Designing a minibinder against a Clostridia phage protein

The target is a phage protein from Clostridia.

Target sequence: MNIVDVFTKSITNDEIEHKYEYRITKSNIEIYNYGVNNDVQSYGIEIERKDILNGKTINLERDSVYNISPHRHKVQQLTKLLYDNEVSPINAIEILGDYVDEYIIDFDNVLKEISIG

Starting binder, the first reference: QDRSRRGYELLRIAIRFLQRAKENGFRVLEFTFNPFEARLELELEPAGLDAEEAARIIDELIEEAVEEARELGRELSVTV

The two are predicted to dock like this:
């Protein structure tokens, strides 16, 4: 699993800097289909928030959902949504749940193309 | 199609696990989910719970999540 994009934003409240990192991950996954393992490239999201006071990290939170879609552009759109709305790691997982349900068909479509070939 | 849906029903189980942990007073430091490997990993901090009570609650949450996954025909791996 590799990080292929990182988007960083900082917001300071009451002398505490909230530094957000929204990362796109890339993985090779093996999917068993009709007695054969198939290699599929897949993209996921990792979100990290650091709280910094006087140059010192006082809190860190990291949440990840791997393998959201085989299509990089769909994961890029989700990452931009989280970034633009400054979504915290804990809230991001619930938001991603709705989109992950929508994107699950993408893996089925990729598997259908493999089985036809 | 149902195969793909069952893969993502595991994410809903993972989200319910996360919510139940928060309701029981745990602070969630890390949440990692891999739907295709059916793997859920969390780092939880018990707030105001002693170690024995925290372990009992975690065991119950794990048992519930694993049983929910089995109803979908899946074996969910949970690490806390």
């Amino acid at each position: 699993m590799n990080i292929v994009d990182v988007f960083t934003k900082s917001i300071t409240n009451d002398e505490i800097e909230h530094k957000y990192e929204y990362r796109i991950t890339k993985s090779n996954i093996e999917i068993y289909n009709y007695g054969v393992n198939n290699d599929v490239q897949s993209y996921g999201i990792e979100i990290e928030r650091k709280d910094i006071l006087n140059g010192k990290t006082i809190n860190l939170e990291r949440d990840s959902v791997y393998n959201i879609s085989p299509h990089r552009h769909k994961v890029q759109q989700l990452t931009k949504l989280l970034y633009d709305n400054e979504v915290s790691p804990i809230n991001a997982i619930e938001i991603l749940g709705d989109y992950v349900d929508e994107y699950i068909i993408d893996f089925d479509n990729v598997l259908k193309e493999i089985s036809i070939g | 199609q149902d195969r793909s849906r069952r893969g993502y029903e595991l994410l809903r189980i993972a989200i319910r696990f996360l919510q139940r942990a928060k309701e029981n007073g745990f602070r969630v430091l890390e949440f990692t989910f891999n739907p295709f490997e059916a793997r859920l990993e969390l780092e939880l901090e018990p707030a105001g719970l002693d170690a024995e009570e925290a372990a009992r609650i975690i065991d119950e949450l794990i048992e519930e999540a694993v049983e929910e996954a089995r109803e979908l025909g899946r074996e969910l791996s949970v690490t806390v």

Every structure and binding outcome here is a computed prediction, not a measurement.

1. For the Y8R mutant, which way does binding move? Prediction: no real change, so the reference stays. The binder's Y8 rests against target V100, I104 and F107 and hydrogen-bonds to the N67 backbone. Arginine instead touches target D101 and forms a salt bridge with D98, apparently an even trade.

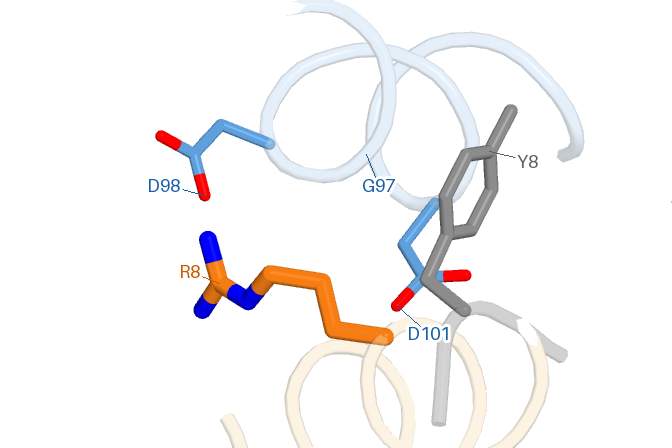
Y8R near target G97, D98 and D101, with the old binder overlaid on the new pose (old side chain gray, new orange, target blue). In every panel, a dashed line is a polar contact in that particular model; the description keeps to bonds found in a majority of the models.

2. How does L11F look for binding? Prediction: promising, binding improves. From the binder's first helix, leucine reaches only target V100, while phenylalanine also meets V65, I93, L96 and G97. Filling this hydrophobic patch seems to outweigh losing salt bridges to target D101 and E94. This mutant becomes the reference.

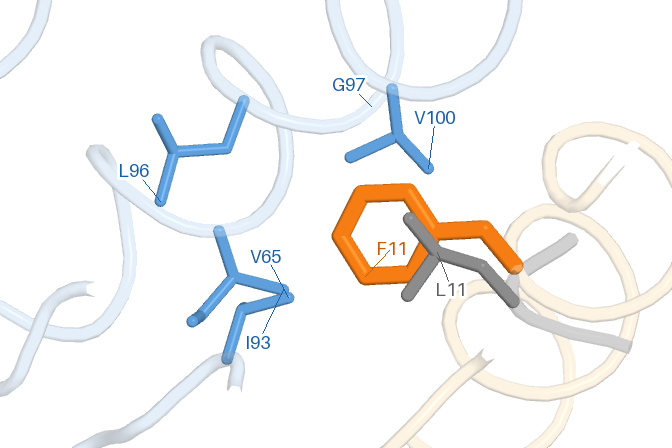
L11F among target V65, I93, L96, G97 and V100.

3. If we introduce K22R+P35L, should we expect a better binder? Prediction: yes, a large improvement. Binder K22 only grazes target I90, whereas arginine lies against it and pairs with E94. In the binder's loop, L35 nestles against target N67, I68 and V100 and forms a backbone hydrogen bond with Y66. Leucine has the backbone NH that proline lacks, which may extend the strand pairing, though neither replacement is tested alone. Both enter the reference.

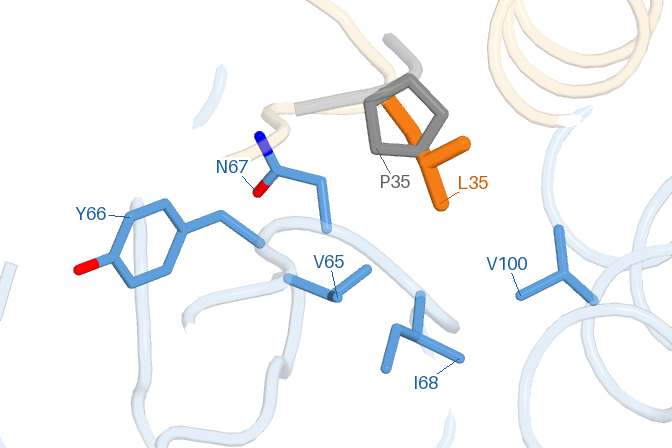
P35L beside target V65, Y66, N67, I68 and V100.

4. In which direction does S4T+I15Y shift binding? Prediction: sharply downward. Both positions start with marginal contact. T4 now reaches target I104, I105 and D108, and Y15 meets target I93 and E94. However, binder Y8, F11 and Q19 lose their respective contacts with target I104, L96 and E94, suggesting that the helix sits less well.

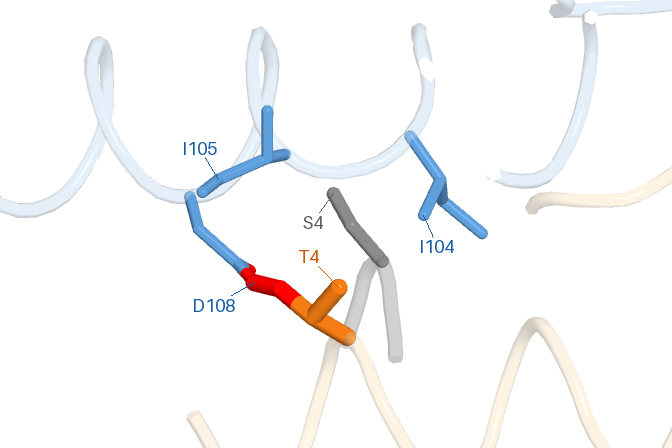
S4T near target I104, I105 and D108, with the old binder overlaid on the new pose.

5. What is the outlook for T32V+F36E? Prediction: very poor, binding deteriorates greatly. In the reference, T32 touches target S64 and Y66, and F36 touches target I29 and N67. The mutant cannot be placed reliably on the target, leaving no new contacts to interpret.

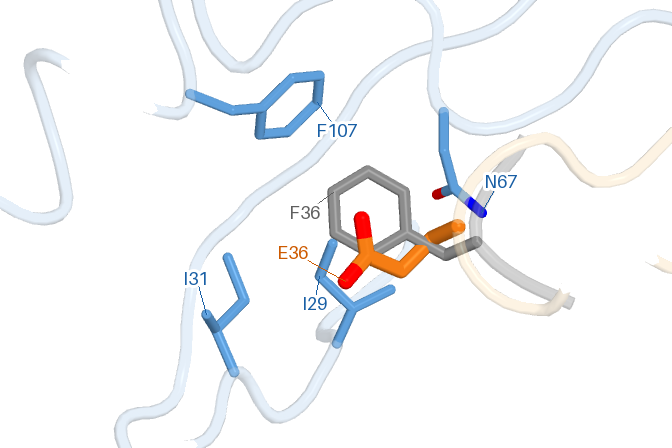
F36E with target I29, I31, N67 and F107.

6. Should R22F+F36V improve the binder? Prediction: no, expect a steep decline. V36 still meets target I29 and N67, but F22 gives up arginine's hold on target I90 and E94. The missing charge pair is a plausible cause, although the smaller side chain at binder position 36 may also matter.

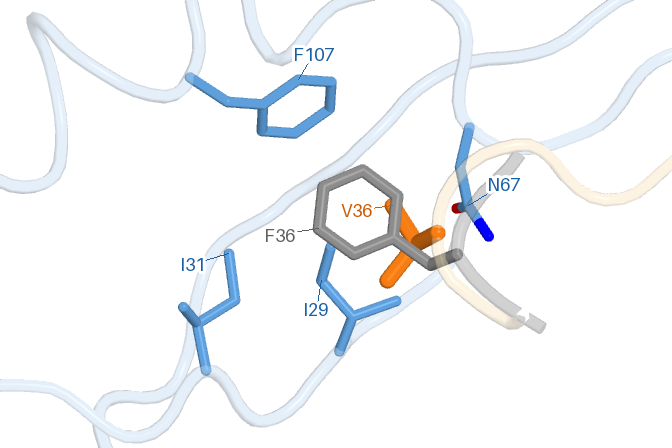
F36V near target I29, I31, N67 and F107.

7. Which way does binding go with Y8F+F11Y? Prediction: downward, binding deteriorates. F8 keeps target D101 but loses V100 and I104. Y11 hydrogen-bonds to the backbone of target I93 but loses L96 and V100. The new bond apparently fails to repay the hydrophobic contact lost across the pair.

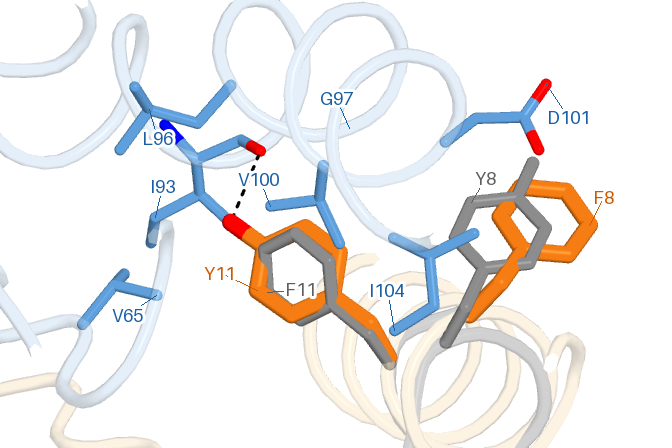
Y8F+F11Y among target V65, I93, L96, G97, V100, D101 and I104.

8. How does Y8R+F31Y look? Prediction: poor, with much weaker binding. R8 retains only target D101. On the binder's first strand, Y31 adds hydrogen bonds to target D63 and I93 but loses backbone pairing with R62. Since Y8R is neutral in the starting design, suspicion falls on F31Y, though the reference has since changed.

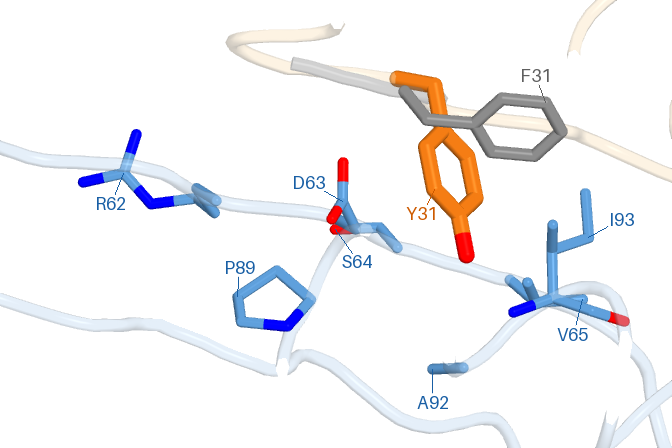
F31Y near target R62, D63, S64 and I93.

9. Would we expect a gain from F11M+R22K? Prediction: no, a large decline. M11 keeps target V65 and G97 but loses I93, L96 and V100, while K22 merely brushes target I90 and E94. Both replacements preserve the general chemistry, so side-chain shape and reach probably matter.

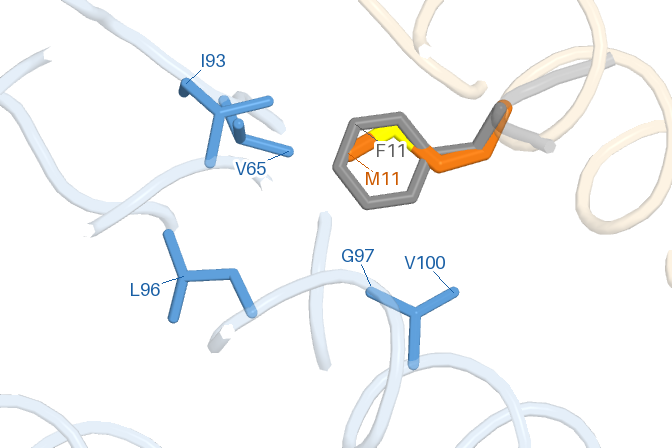
F11M among target V65, I93, L96, G97 and V100.

10. Where does F31L take binding? Prediction: far downward. Leucine keeps both the backbone bonds to target R62 and S64 and the contact with I93, so local contacts do not explain the drop. Elsewhere, binder F11 loses target V100 and binder R27 loses target E61, perhaps reflecting a shifted fit.

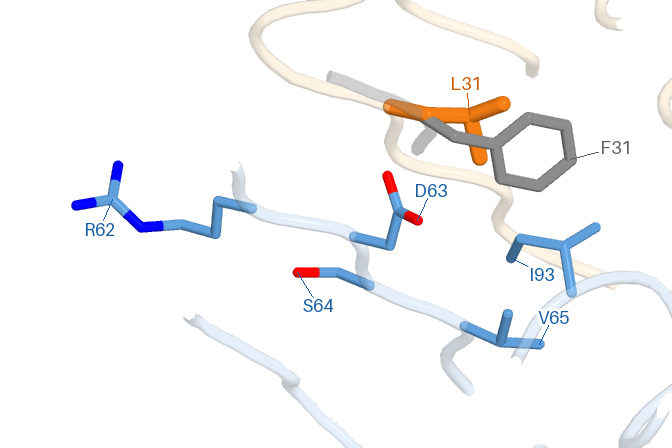
F31L beside target R62, D63, S64, V65 and I93.

11. How does T32V fare alone? Prediction: very poorly, binding falls steeply. Threonine lies against target S64 and Y66, while the valine mutant has no dependable bound arrangement. The side chains are similar in size, which points to a role for the hydroxyl. This replacement could by itself account for mutant 5.

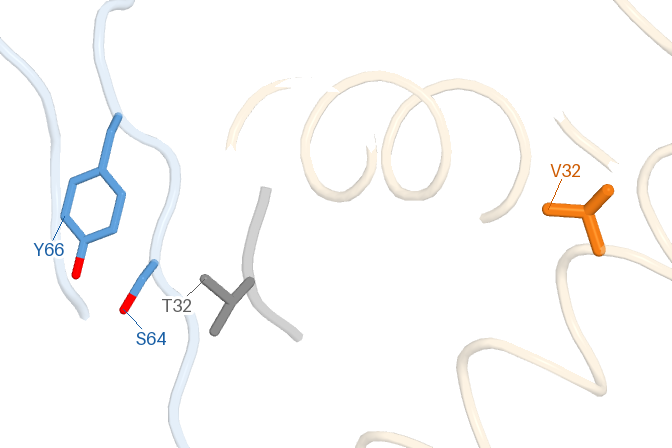
T32V overlaid on the reference pose, beside target S64 and Y66.

12. If we introduce F31K, should binding improve? Prediction: no, expect a large loss. Lysine preserves the strand pairing and adds a salt bridge to target D63 and a hydrogen bond to the P89 backbone. Placing a charge beside hydrophobic target I93, where a ring sits in the reference, may cost more than these bonds return.

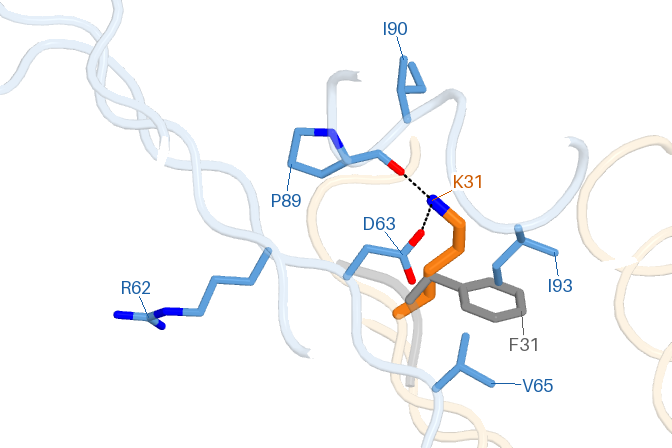
F31K near target D63, P89, I90 and I93.

13. For D2T, what is the direction of any change? Prediction: strongly downward. Binder D2 has no consistent contact with the target, yet the mutant's placement becomes uncertain. The contacts offer no explanation.

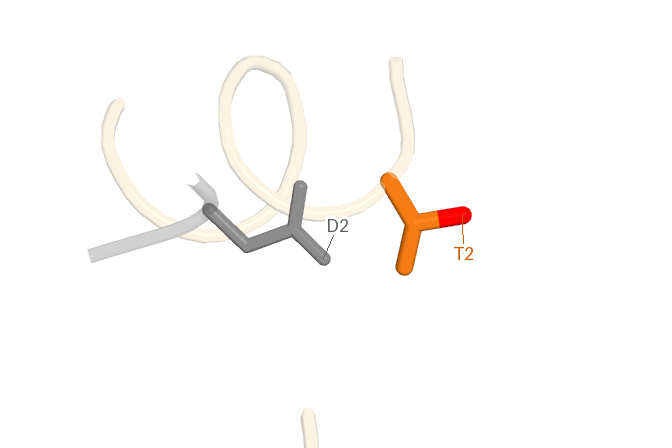
D2T overlaid on the reference pose, with no target residue close enough to draw.

14. How does S4F+F31R look for binding? Prediction: poor, a major deterioration. Unlike serine, F4 sits firmly against target I29, I31 and F107. R31 keeps its backbone bonds, reaches target I90 and pairs with D63. The earlier single replacements suggest that losing F31 is the problem, though this pair cannot establish it.

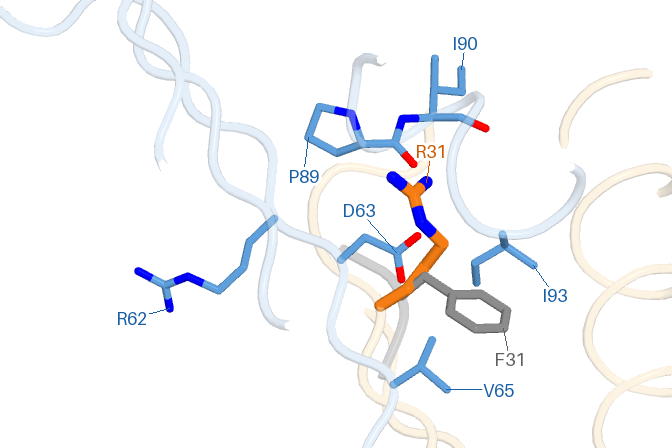
F31R near target D63, P89, I90 and I93.

15. Should we expect S4E+L29P to help? Prediction: no meaningful change, and the reference stays. E4 finds no lasting partner, but serine has little contact to lose. P29 keeps leucine's backbone bond to target R62, presumably through the carbonyl that proline still offers.

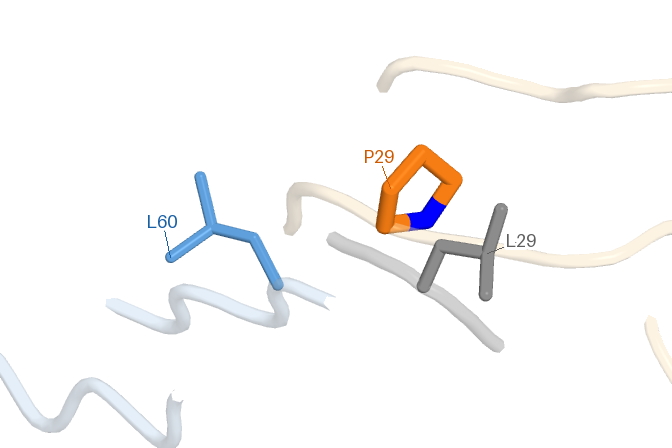
L29P beside target L60.

16. Which way does Q1H+I15Y move binding? Prediction: steeply downward. H1 loses a faint contact with target D108. Y15 presses against target I93 and hydrogen-bonds to E94, while binder Q19 loses its own bond to that glutamate. As in mutant 4, the bulky tyrosine may displace useful contacts, but it is never tested alone.

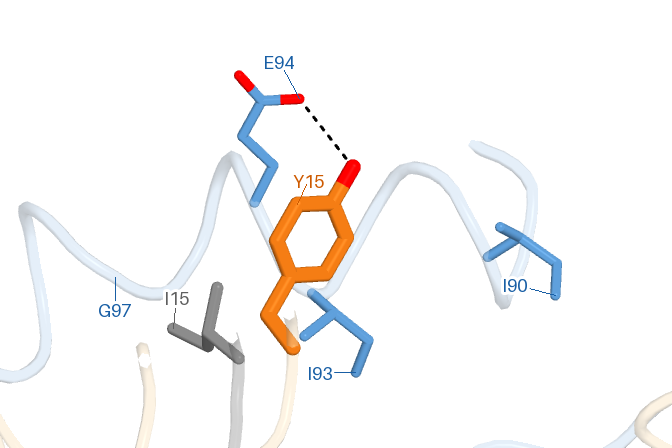
I15Y near target I90, I93, E94 and G97.

17. What is the outlook for S4M+N34D? Prediction: promising, binding improves. M4 settles against target F107, which serine only skims. D34 keeps asparagine's contact with target Y66 and hydrogen bond to N67. Binder L18 also regains target I90, and binder F31 regains target D63. Added hydrophobic contact may help, but the credit belongs to the pair, and both enter the reference.

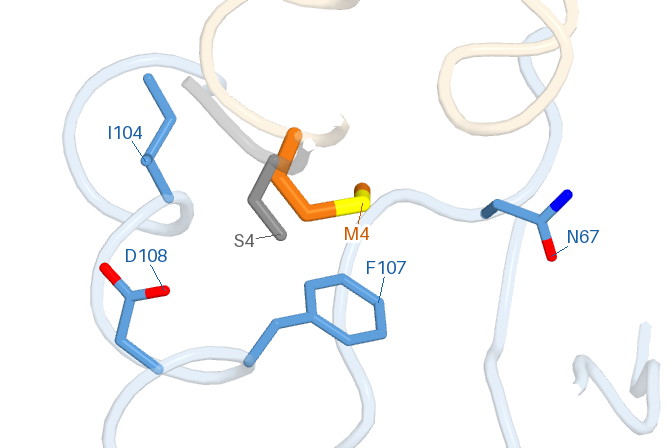
S4M near target N67, I104, F107 and D108.

18. Would Q19R+F31Y make a better binder? Prediction: no, expect a large decline. R19 turns a hydrogen bond with target E94 into a salt bridge. Y31 bonds to the backbones of target P89 and I93 but again loses pairing with R62, suggesting that accommodating its hydroxyl disturbs the strand.

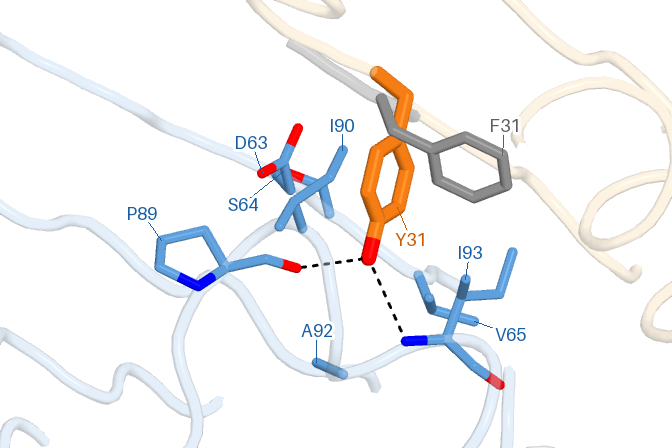
F31Y near target D63, S64, P89, I90 and I93.

The best design is mutant 17, which carries S4M+L11F+K22R+N34D+P35L. It has a confidently modelled interface and is predicted to bind far better than the start.

Final sequence: QDRMRRGYELFRIAIRFLQRARENGFRVLEFTFDLFEARLELELEPAGLDAEEAARIIDELIEEAVEEARELGRELSVTV

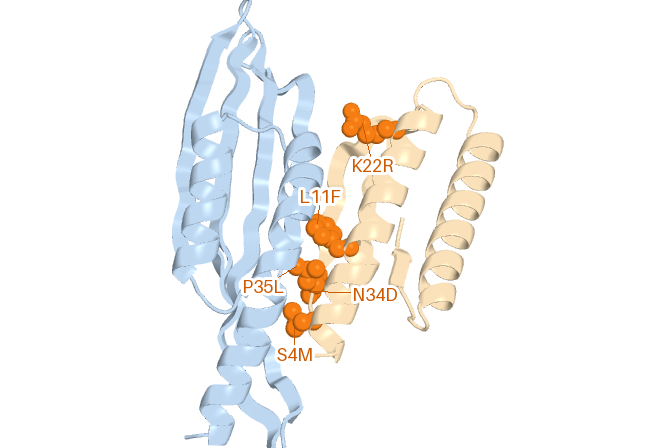
The final complex, with the target pale blue, the binder pale orange and side chains changed from the start as orange spheres.

The predictions favor a binder that pairs its backbone with target R62, S64 and Y66 and lays a helix across the hydrophobic surface running from I90 to F107. Along the binder's strand and the following loop, they favor phenylalanine at 31, threonine at 32 and leucine at 35. On the helix, they favor phenylalanine at 11, facing target V65, I93 and V100, and arginine at 22, near target I90 and E94. Binder M4 and D34 appear helpful too, though, like R22 and L35, their benefit is seen only as a pair.

The predictions argue against replacing binder F31 with smaller, hydroxylated or positively charged side chains, against T32V and D2T, and, less certainly, against tyrosine at 15. Extra hydrogen bonds and salt bridges do not rescue predicted binding when the hydrophobic fit or strand pairing suffers.